This site poses a mixed chemical problem. Much of its surface is positively charged, with arginines and lysines crowding the edges, yet a small greasy patch of alanine and isoleucine sits among them, and a few acidic residues lie close by. A binder has to bury oil in one place, answer positive charge in another, and avoid setting its own acids against the target's.

The target is a nucleotidyltransferase family protein from Pseudomonadota, and the sequence shown may be one domain of it. The binder is a 93-residue minibinder that meets the target through two of its helices, here called helix 1 and helix 3, and the loop after helix 3. Everything below, structures and binding effects alike, is computed; nothing has been measured.

Target sequence: MEARLHDLLNADPWRMAILHLLRTLDLPDGWVAAGFVRDAVWDHLHGHAPSIPVGDIDIIWFDPIRTDPALDRQIEQQLAALRQDIDWSVKNQARMHLRNRDALYADAADAMRHWTETATAIGVRLTADERLEINAPFGLDDLFGLRLVPGPAFLGARRAIFDARVRTKRWLTRYPRLQPD

Starting binder, the first baseline: MNKFMIKLIKALLDLMTELVENAEFLTPKEIEEAIDAILDFAEEIVEEYKKLTGNDPEDAKEMVSYLEFIFEILDDFDDGDFGFAKRWRKRRR

Each step edits the current baseline, and an edit is carried forward only if the result is predicted to bind better.

## Step 1: D78N

D78 sits in the binder's loop after helix 3, where it lies against target K169 and forms a salt bridge with it. The edit swaps the acid for its neutral, similarly sized amide.

What D78N produces, where the target is concerned, is predicted to be weaker binding, so the baseline stays. N78 hydrogen-bonds to target T168 instead, and the salt bridge is gone. The likely reason is the lost negative charge beside a lysine.

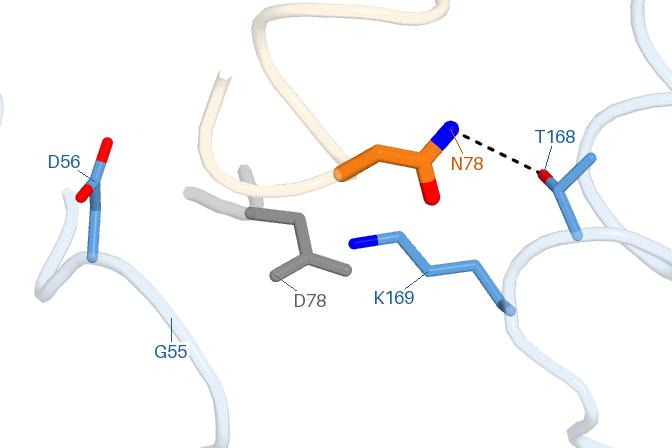
D78N in close-up, old side chain gray, new one orange, and target residues G55, D56, T168 and K169 blue. Throughout, dashed lines are the polar contacts of just the one model drawn; the description keeps to bonds found in a majority of the models.

## Step 2: F77E

F77, the loop residue next door, rests against target A34, D58, W115 and T120. The edit trades a large aromatic ring for an acid.

If F77E is engineered into this binder, the target is expected to find it a tighter partner, and the edit joins the baseline. E77 forms salt bridges with target R38 and R165, though it also sits near the like-charged D39. Pairing with two arginines probably outweighs that repulsion.

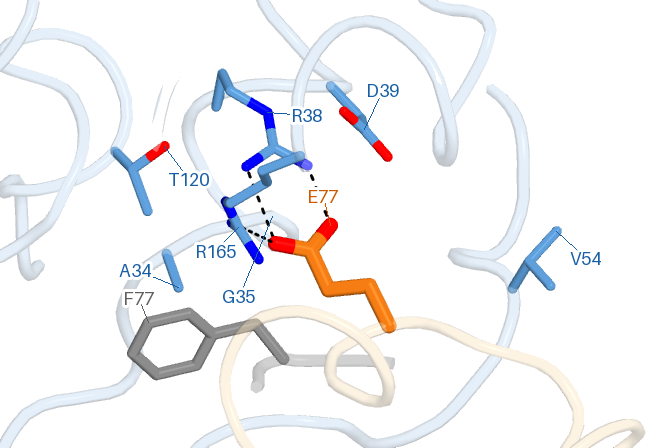
F77E in close-up, with target residues A34, G35, R38, D39, V54, T120 and R165.

## Step 3: F69E/D76K/D78E

Three edits arrive together. F69, on helix 3, lies against target R158. D76, in the loop, forms a salt bridge with target R165 and a backbone hydrogen bond to K169, with the like-charged D58 nearby. D78 now makes only slight contact with target G55 and K169.

The F69E/D76K/D78E variant shows far poorer binding in the prediction, and the baseline is unchanged. E69 gains a salt bridge with R158 and E78 rests against V54, but K76 has no steady contact with the target. Putting a positive charge near R165 is a plausible cause, though the three effects can't be separated.

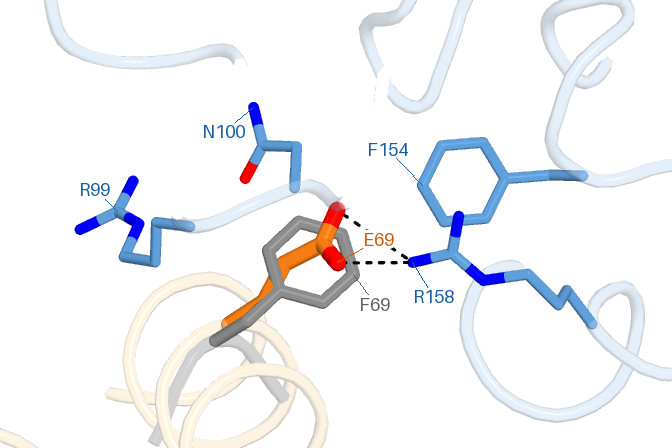
The F69E part of the triple edit, with target residues R99, N100, F154 and R158.

## Step 4: L74Y

L74, on helix 3, nestles against target A164 and R165, while its backbone hydrogen-bonds to K169. Tyrosine is bulkier and carries a polar hydroxyl.

Here L74Y is predicted to lower binding sharply, and the baseline remains as it was. The model doesn't settle on a reliable placement for this variant, so there are no new contacts to read. The larger ring may simply not fit where leucine did.

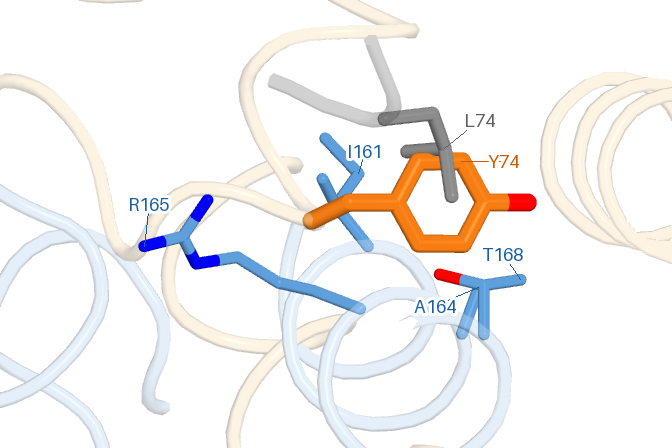
L74Y laid onto the earlier design's pose, with target residues I161, A164, R165 and T168.

## Step 5: L13V

L13, on helix 1, reaches into the greasy patch formed by target A160, I161 and A164. Valine is also greasy, but smaller.

The L13V variant binds the target much worse, probably, and is set aside. V13 only grazes the same three residues. The shorter side chain likely leaves the patch poorly filled.

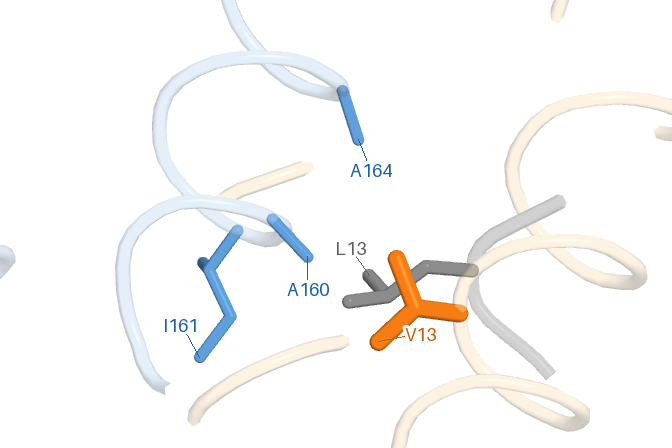
L13V in close-up, with target residues A160, I161 and A164.

## Step 6: D76W

This edit takes D76 alone and replaces the acid with a large aromatic. In the baseline, D76 has its salt bridge with target R165, its backbone hydrogen bond to K169, and D58 as an awkward neighbor.

Introduced into the binder, D76W gives an affinity that is, by prediction, severely compromised. The baseline holds. No trustworthy pose emerges for the variant; a neutral tryptophan can't replace the charge pairing with R165, which probably matters here.

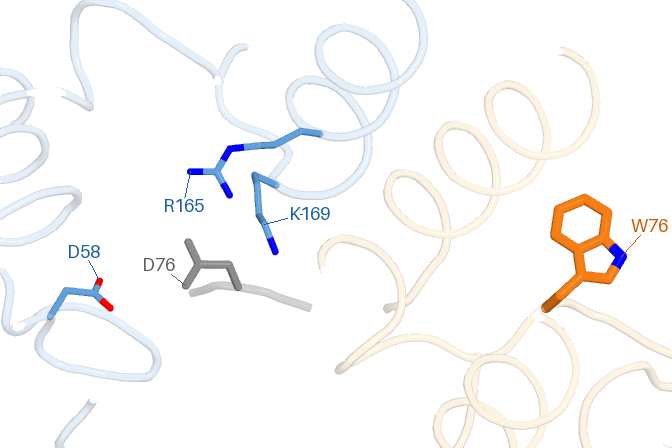
D76W laid onto the earlier design's pose, with target residues D58, R165 and K169.

## Step 7: E21D

E21, on helix 1, pairs its charge with target R167, and its backbone hydrogen-bonds to R170. Aspartate keeps the charge on a shorter side chain.

What E21D produces, where the target is concerned, is modelled as weaker binding, and glutamate stays in the baseline. D21 still forms the salt bridge with R167, but the backbone bond to R170 is lost, as is the one from L74 to K169. Perhaps the shorter acid can reach R167 only at the expense of its surroundings.

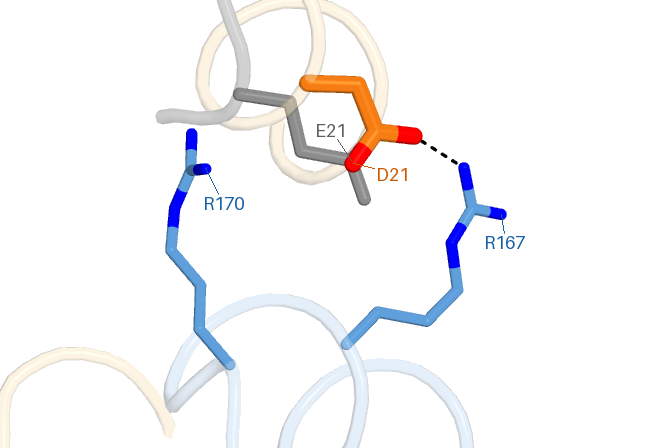
E21D in close-up, with target residues R167 and R170.

## Step 8: L13R

Back at the greasy patch, L13 touches target A160, I161 and A164. This time the replacement is long and positively charged.

If L13R is engineered into this binder, the target is predicted to find it a far looser partner. L13 is kept. The variant has no dependable pose, but burying a charge among alanines and an isoleucine is costly, and this side of the target is already rich in positive charge.

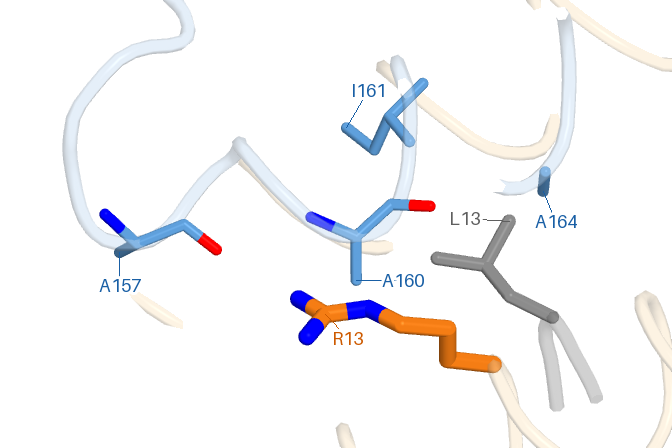
L13R laid onto the earlier design's pose, with target residues A157, A160, I161 and A164.

## Step 9: E77Y

E77 came in with an earlier edit and pairs with target R38 and R165, close to D39. Tyrosine brings back an aromatic ring, now with a hydroxyl.

The E77Y variant shows much poorer binding, according to the model, and the baseline keeps E77. Y77 leans on target K169 instead, and both salt bridges vanish. Losing the acid that answered two arginines is the likely reason.

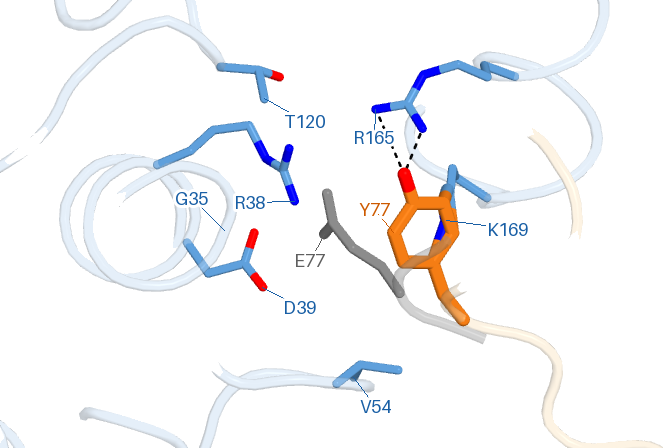
E77Y in close-up, with target residues G35, R38, D39, V54, T120, R165 and K169.

## Step 10: I73E

I73, on helix 3, sits against target T116, F154, I161 and R165, and its backbone hydrogen-bonds to R165. The edit replaces a greasy side chain with a charged one.

Here I73E is expected to lower binding by a large margin, so I73 stays. The variant finds no convincing pose. A negative charge probably sits badly against F154 and I161, even with an arginine nearby.

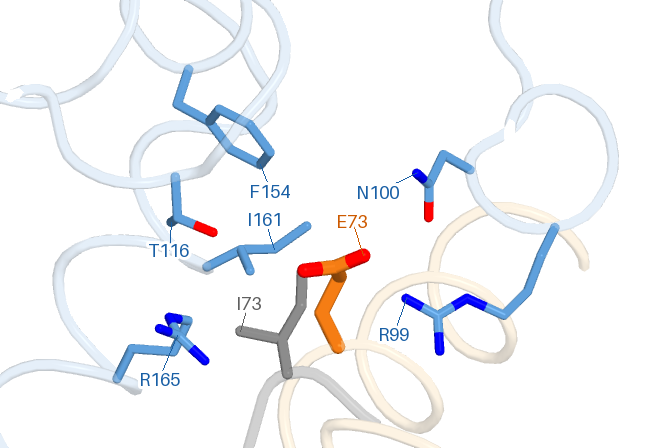
I73E in close-up, with target residues R99, N100, T116, F154, I161 and R165.

## Step 11: T17A/D76E/G83H

T17, on helix 1, lies against target R167 and T168. D76 keeps its salt bridge with R165 and backbone bond to K169. G83, in a loop, has no steady contact with the target.

The T17A/D76E/G83H variant binds the target worse, probably, and none of the three edits is carried forward. A17 touches only R167, E76 keeps the backbone bond but not the salt bridge, and H83 still contacts nothing. The binder's D14 picks up a salt bridge with R167. Lost contact at 17 and lost pairing at 76 may both contribute, but the trio can't be untangled.

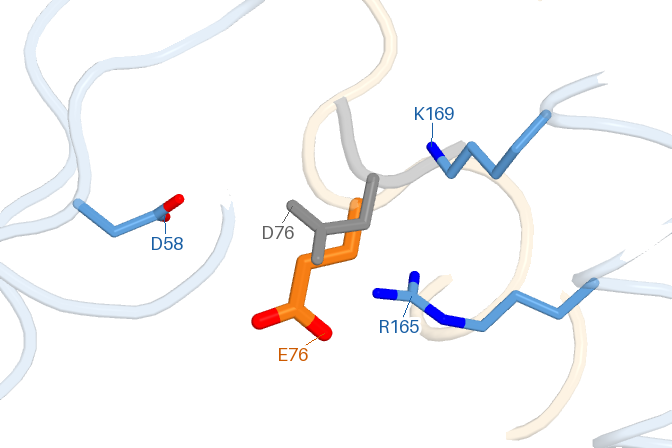
The D76E part of the triple edit, with target residues D58, R165 and K169.

## Step 12: I6Q

I6, on helix 1, makes no steady contact with the target. The edit turns a greasy side chain into a polar one of broadly similar size.

Introduced into the binder, I6Q gives an affinity that is badly compromised in the prediction, and I6 remains. Q6 doesn't touch the target either, yet backbone hydrogen bonds from I73, L74 and D76 disappear. The contacts don't directly explain this; the polar group may disturb the binder's own packing.

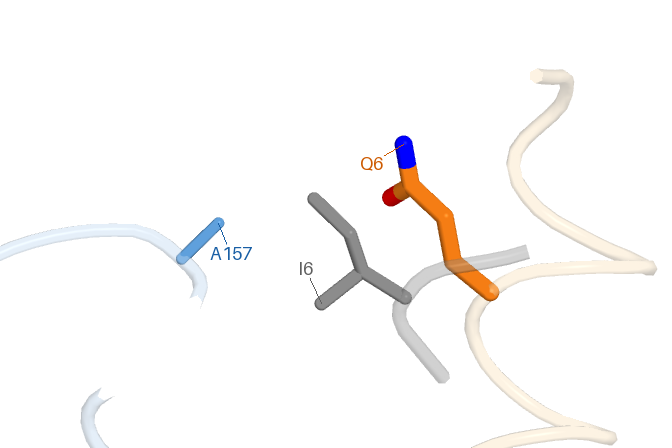
I6Q in close-up, with target residue A157.

## Step 13: D78H

D78 returns, this time alone and against a baseline where it only brushes target G55 and K169. Histidine is larger and lacks the acid's negative charge.

What D78H produces, where the target is concerned, is predicted to be far weaker binding. D78 is retained. H78 has no steady contact, and the backbone bonds from L74 and D76 to K169 are lost. So slight a contact doesn't account for so large a drop, though losing an acid near a lysine could be part of it.

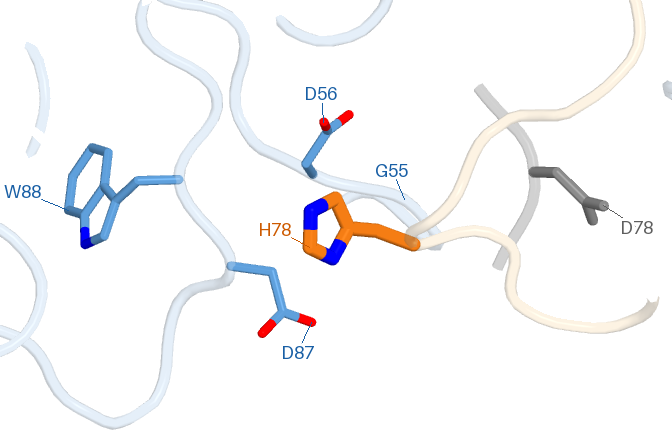
D78H, with the old binder laid onto the new pose, and target residues G55, D56, D87 and W88.

## Step 14: L13Y

L13 again fills the patch at target A160, I161 and A164. Here the candidate is a bulky aromatic with a polar hydroxyl.

If L13Y is engineered into this binder, the model expects the target to find it a much looser partner, and leucine keeps its place. The variant's pose is not reliable. Tyrosine is probably too large for the space leucine occupies.

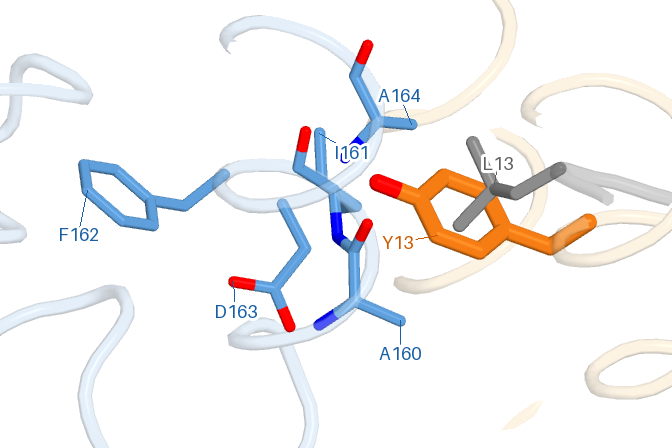
L13Y laid onto the earlier design's pose, with target residues A160, I161, F162, D163 and A164.

## Step 15: F69M

F69, on helix 3, rests against target R158. Methionine stays nonpolar but swaps the rigid ring for a flexible chain.

The F69M variant shows better binding in the prediction, and M69 enters the baseline. It keeps the contact with R158 and adds one with N100. The flexible side chain may adapt more easily to this polar neighborhood.

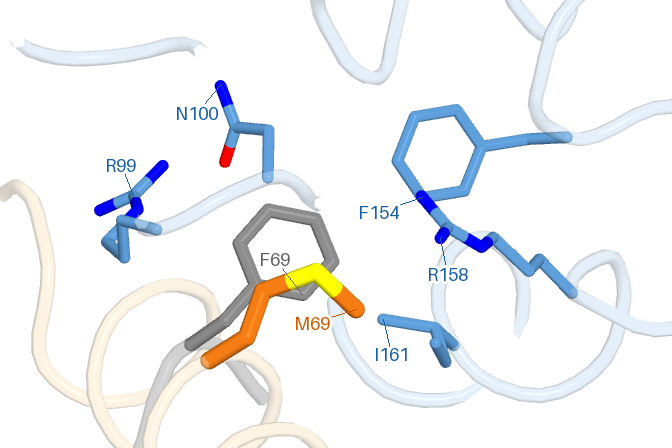
F69M in close-up, with target residues R99, N100, F154, R158 and I161.

## Step 16: T17V/N55G/L74I

T17 lies against target R167 and T168. N55, in a binder loop, has no steady target contact. L74 touches A164 and R165, with its backbone bonded to K169.

Here T17V/N55G/L74I is predicted to raise binding, and all three edits join the baseline. V17 adds A164 to its contacts, I74 keeps everything L74 had, and G55 touches nothing. E62 gains a backbone hydrogen bond to R101, while E18 loses a salt bridge with R167. Extra greasy contact from V17 is a reasonable guess at the cause, but the gain belongs to the set.

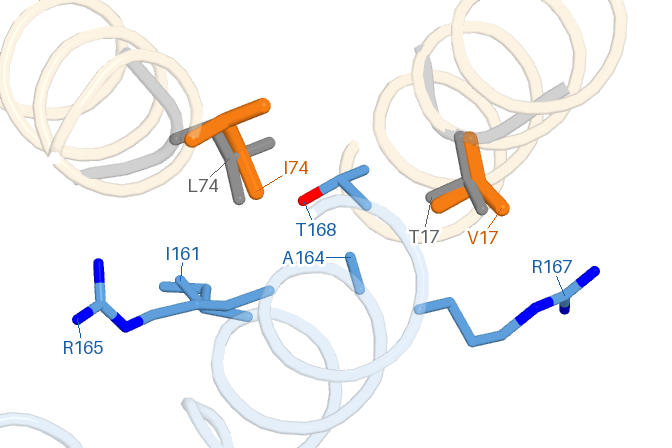
The L74I and T17V edits, with target residues I161, A164, R165, R167 and T168.

## Step 17: E21W

E21 pairs with target R167 and hydrogen-bonds to R170 through its backbone. Tryptophan is large, aromatic and uncharged.

The E21W variant binds the target worse, probably, and E21 stays. W21's side chain hydrogen-bonds to the backbone of R167 and lies against R170. D14 takes up a salt bridge with R167, but D76 trades R165 for K91, and E77 sits near D58. Giving up the negative charge facing R167 is the likely cost.

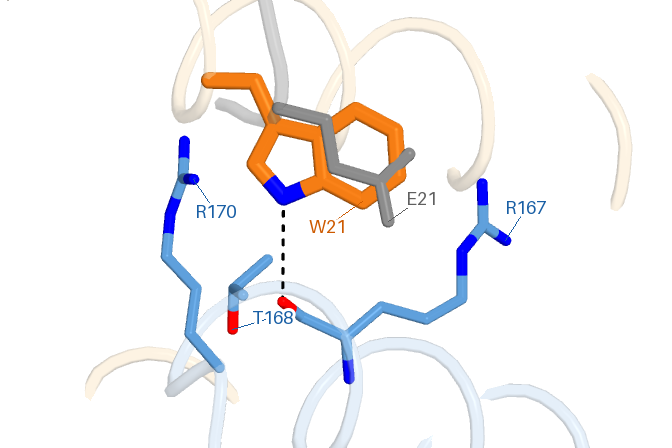
E21W in close-up, with target residues R167, T168 and R170.

## What this target wants from a binder

The best design is the baseline from step 16, carrying F77E, F69M, T17V, N55G and L74I. It is predicted to bind far better than the starting binder.

Final binder sequence: MNKFMIKLIKALLDLMVELVENAEFLTPKEIEEAIDAILDFAEEIVEEYKKLTGGDPEDAKEMVSYLEMIFEIIDDEDDGDFGFAKRWRKRRR

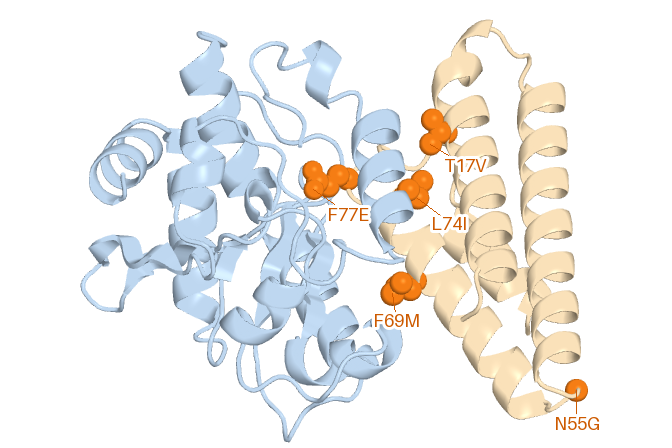
The whole final complex, target pale blue and binder pale orange, with side chains that differ from the start shown as orange spheres.

The predictions favor a greasy core framed by well-placed acids. At position 13, leucine is the side chain to keep against A160, I161 and A164: smaller, charged and bulkier replacements all fare much worse. I73 should stay greasy too, since glutamate there is strongly disfavored. Position 74 appears to suit a mid-sized aliphatic and not tyrosine, and position 17 may prefer valine, though isoleucine and valine were accepted only as part of a set. At 69, methionine is favored over phenylalanine beside N100 and R158.

Around that core, the arginines call for acids. E77 answers R38 and R165 better than either aromatic tried there. E21 suits R167 better than a shorter acid or a tryptophan. D76 is best left alone: tryptophan is strongly disfavored, while lysine and glutamate appeared only in losing combinations. D78 is also worth keeping, although its contacts don't fully explain why.

What to avoid, then, is charge or excess bulk in the greasy patch, and neutral replacements for acids that face arginines. Acids still need care near D39 and D58. And as I6 suggests, a residue that never touches the target can still matter.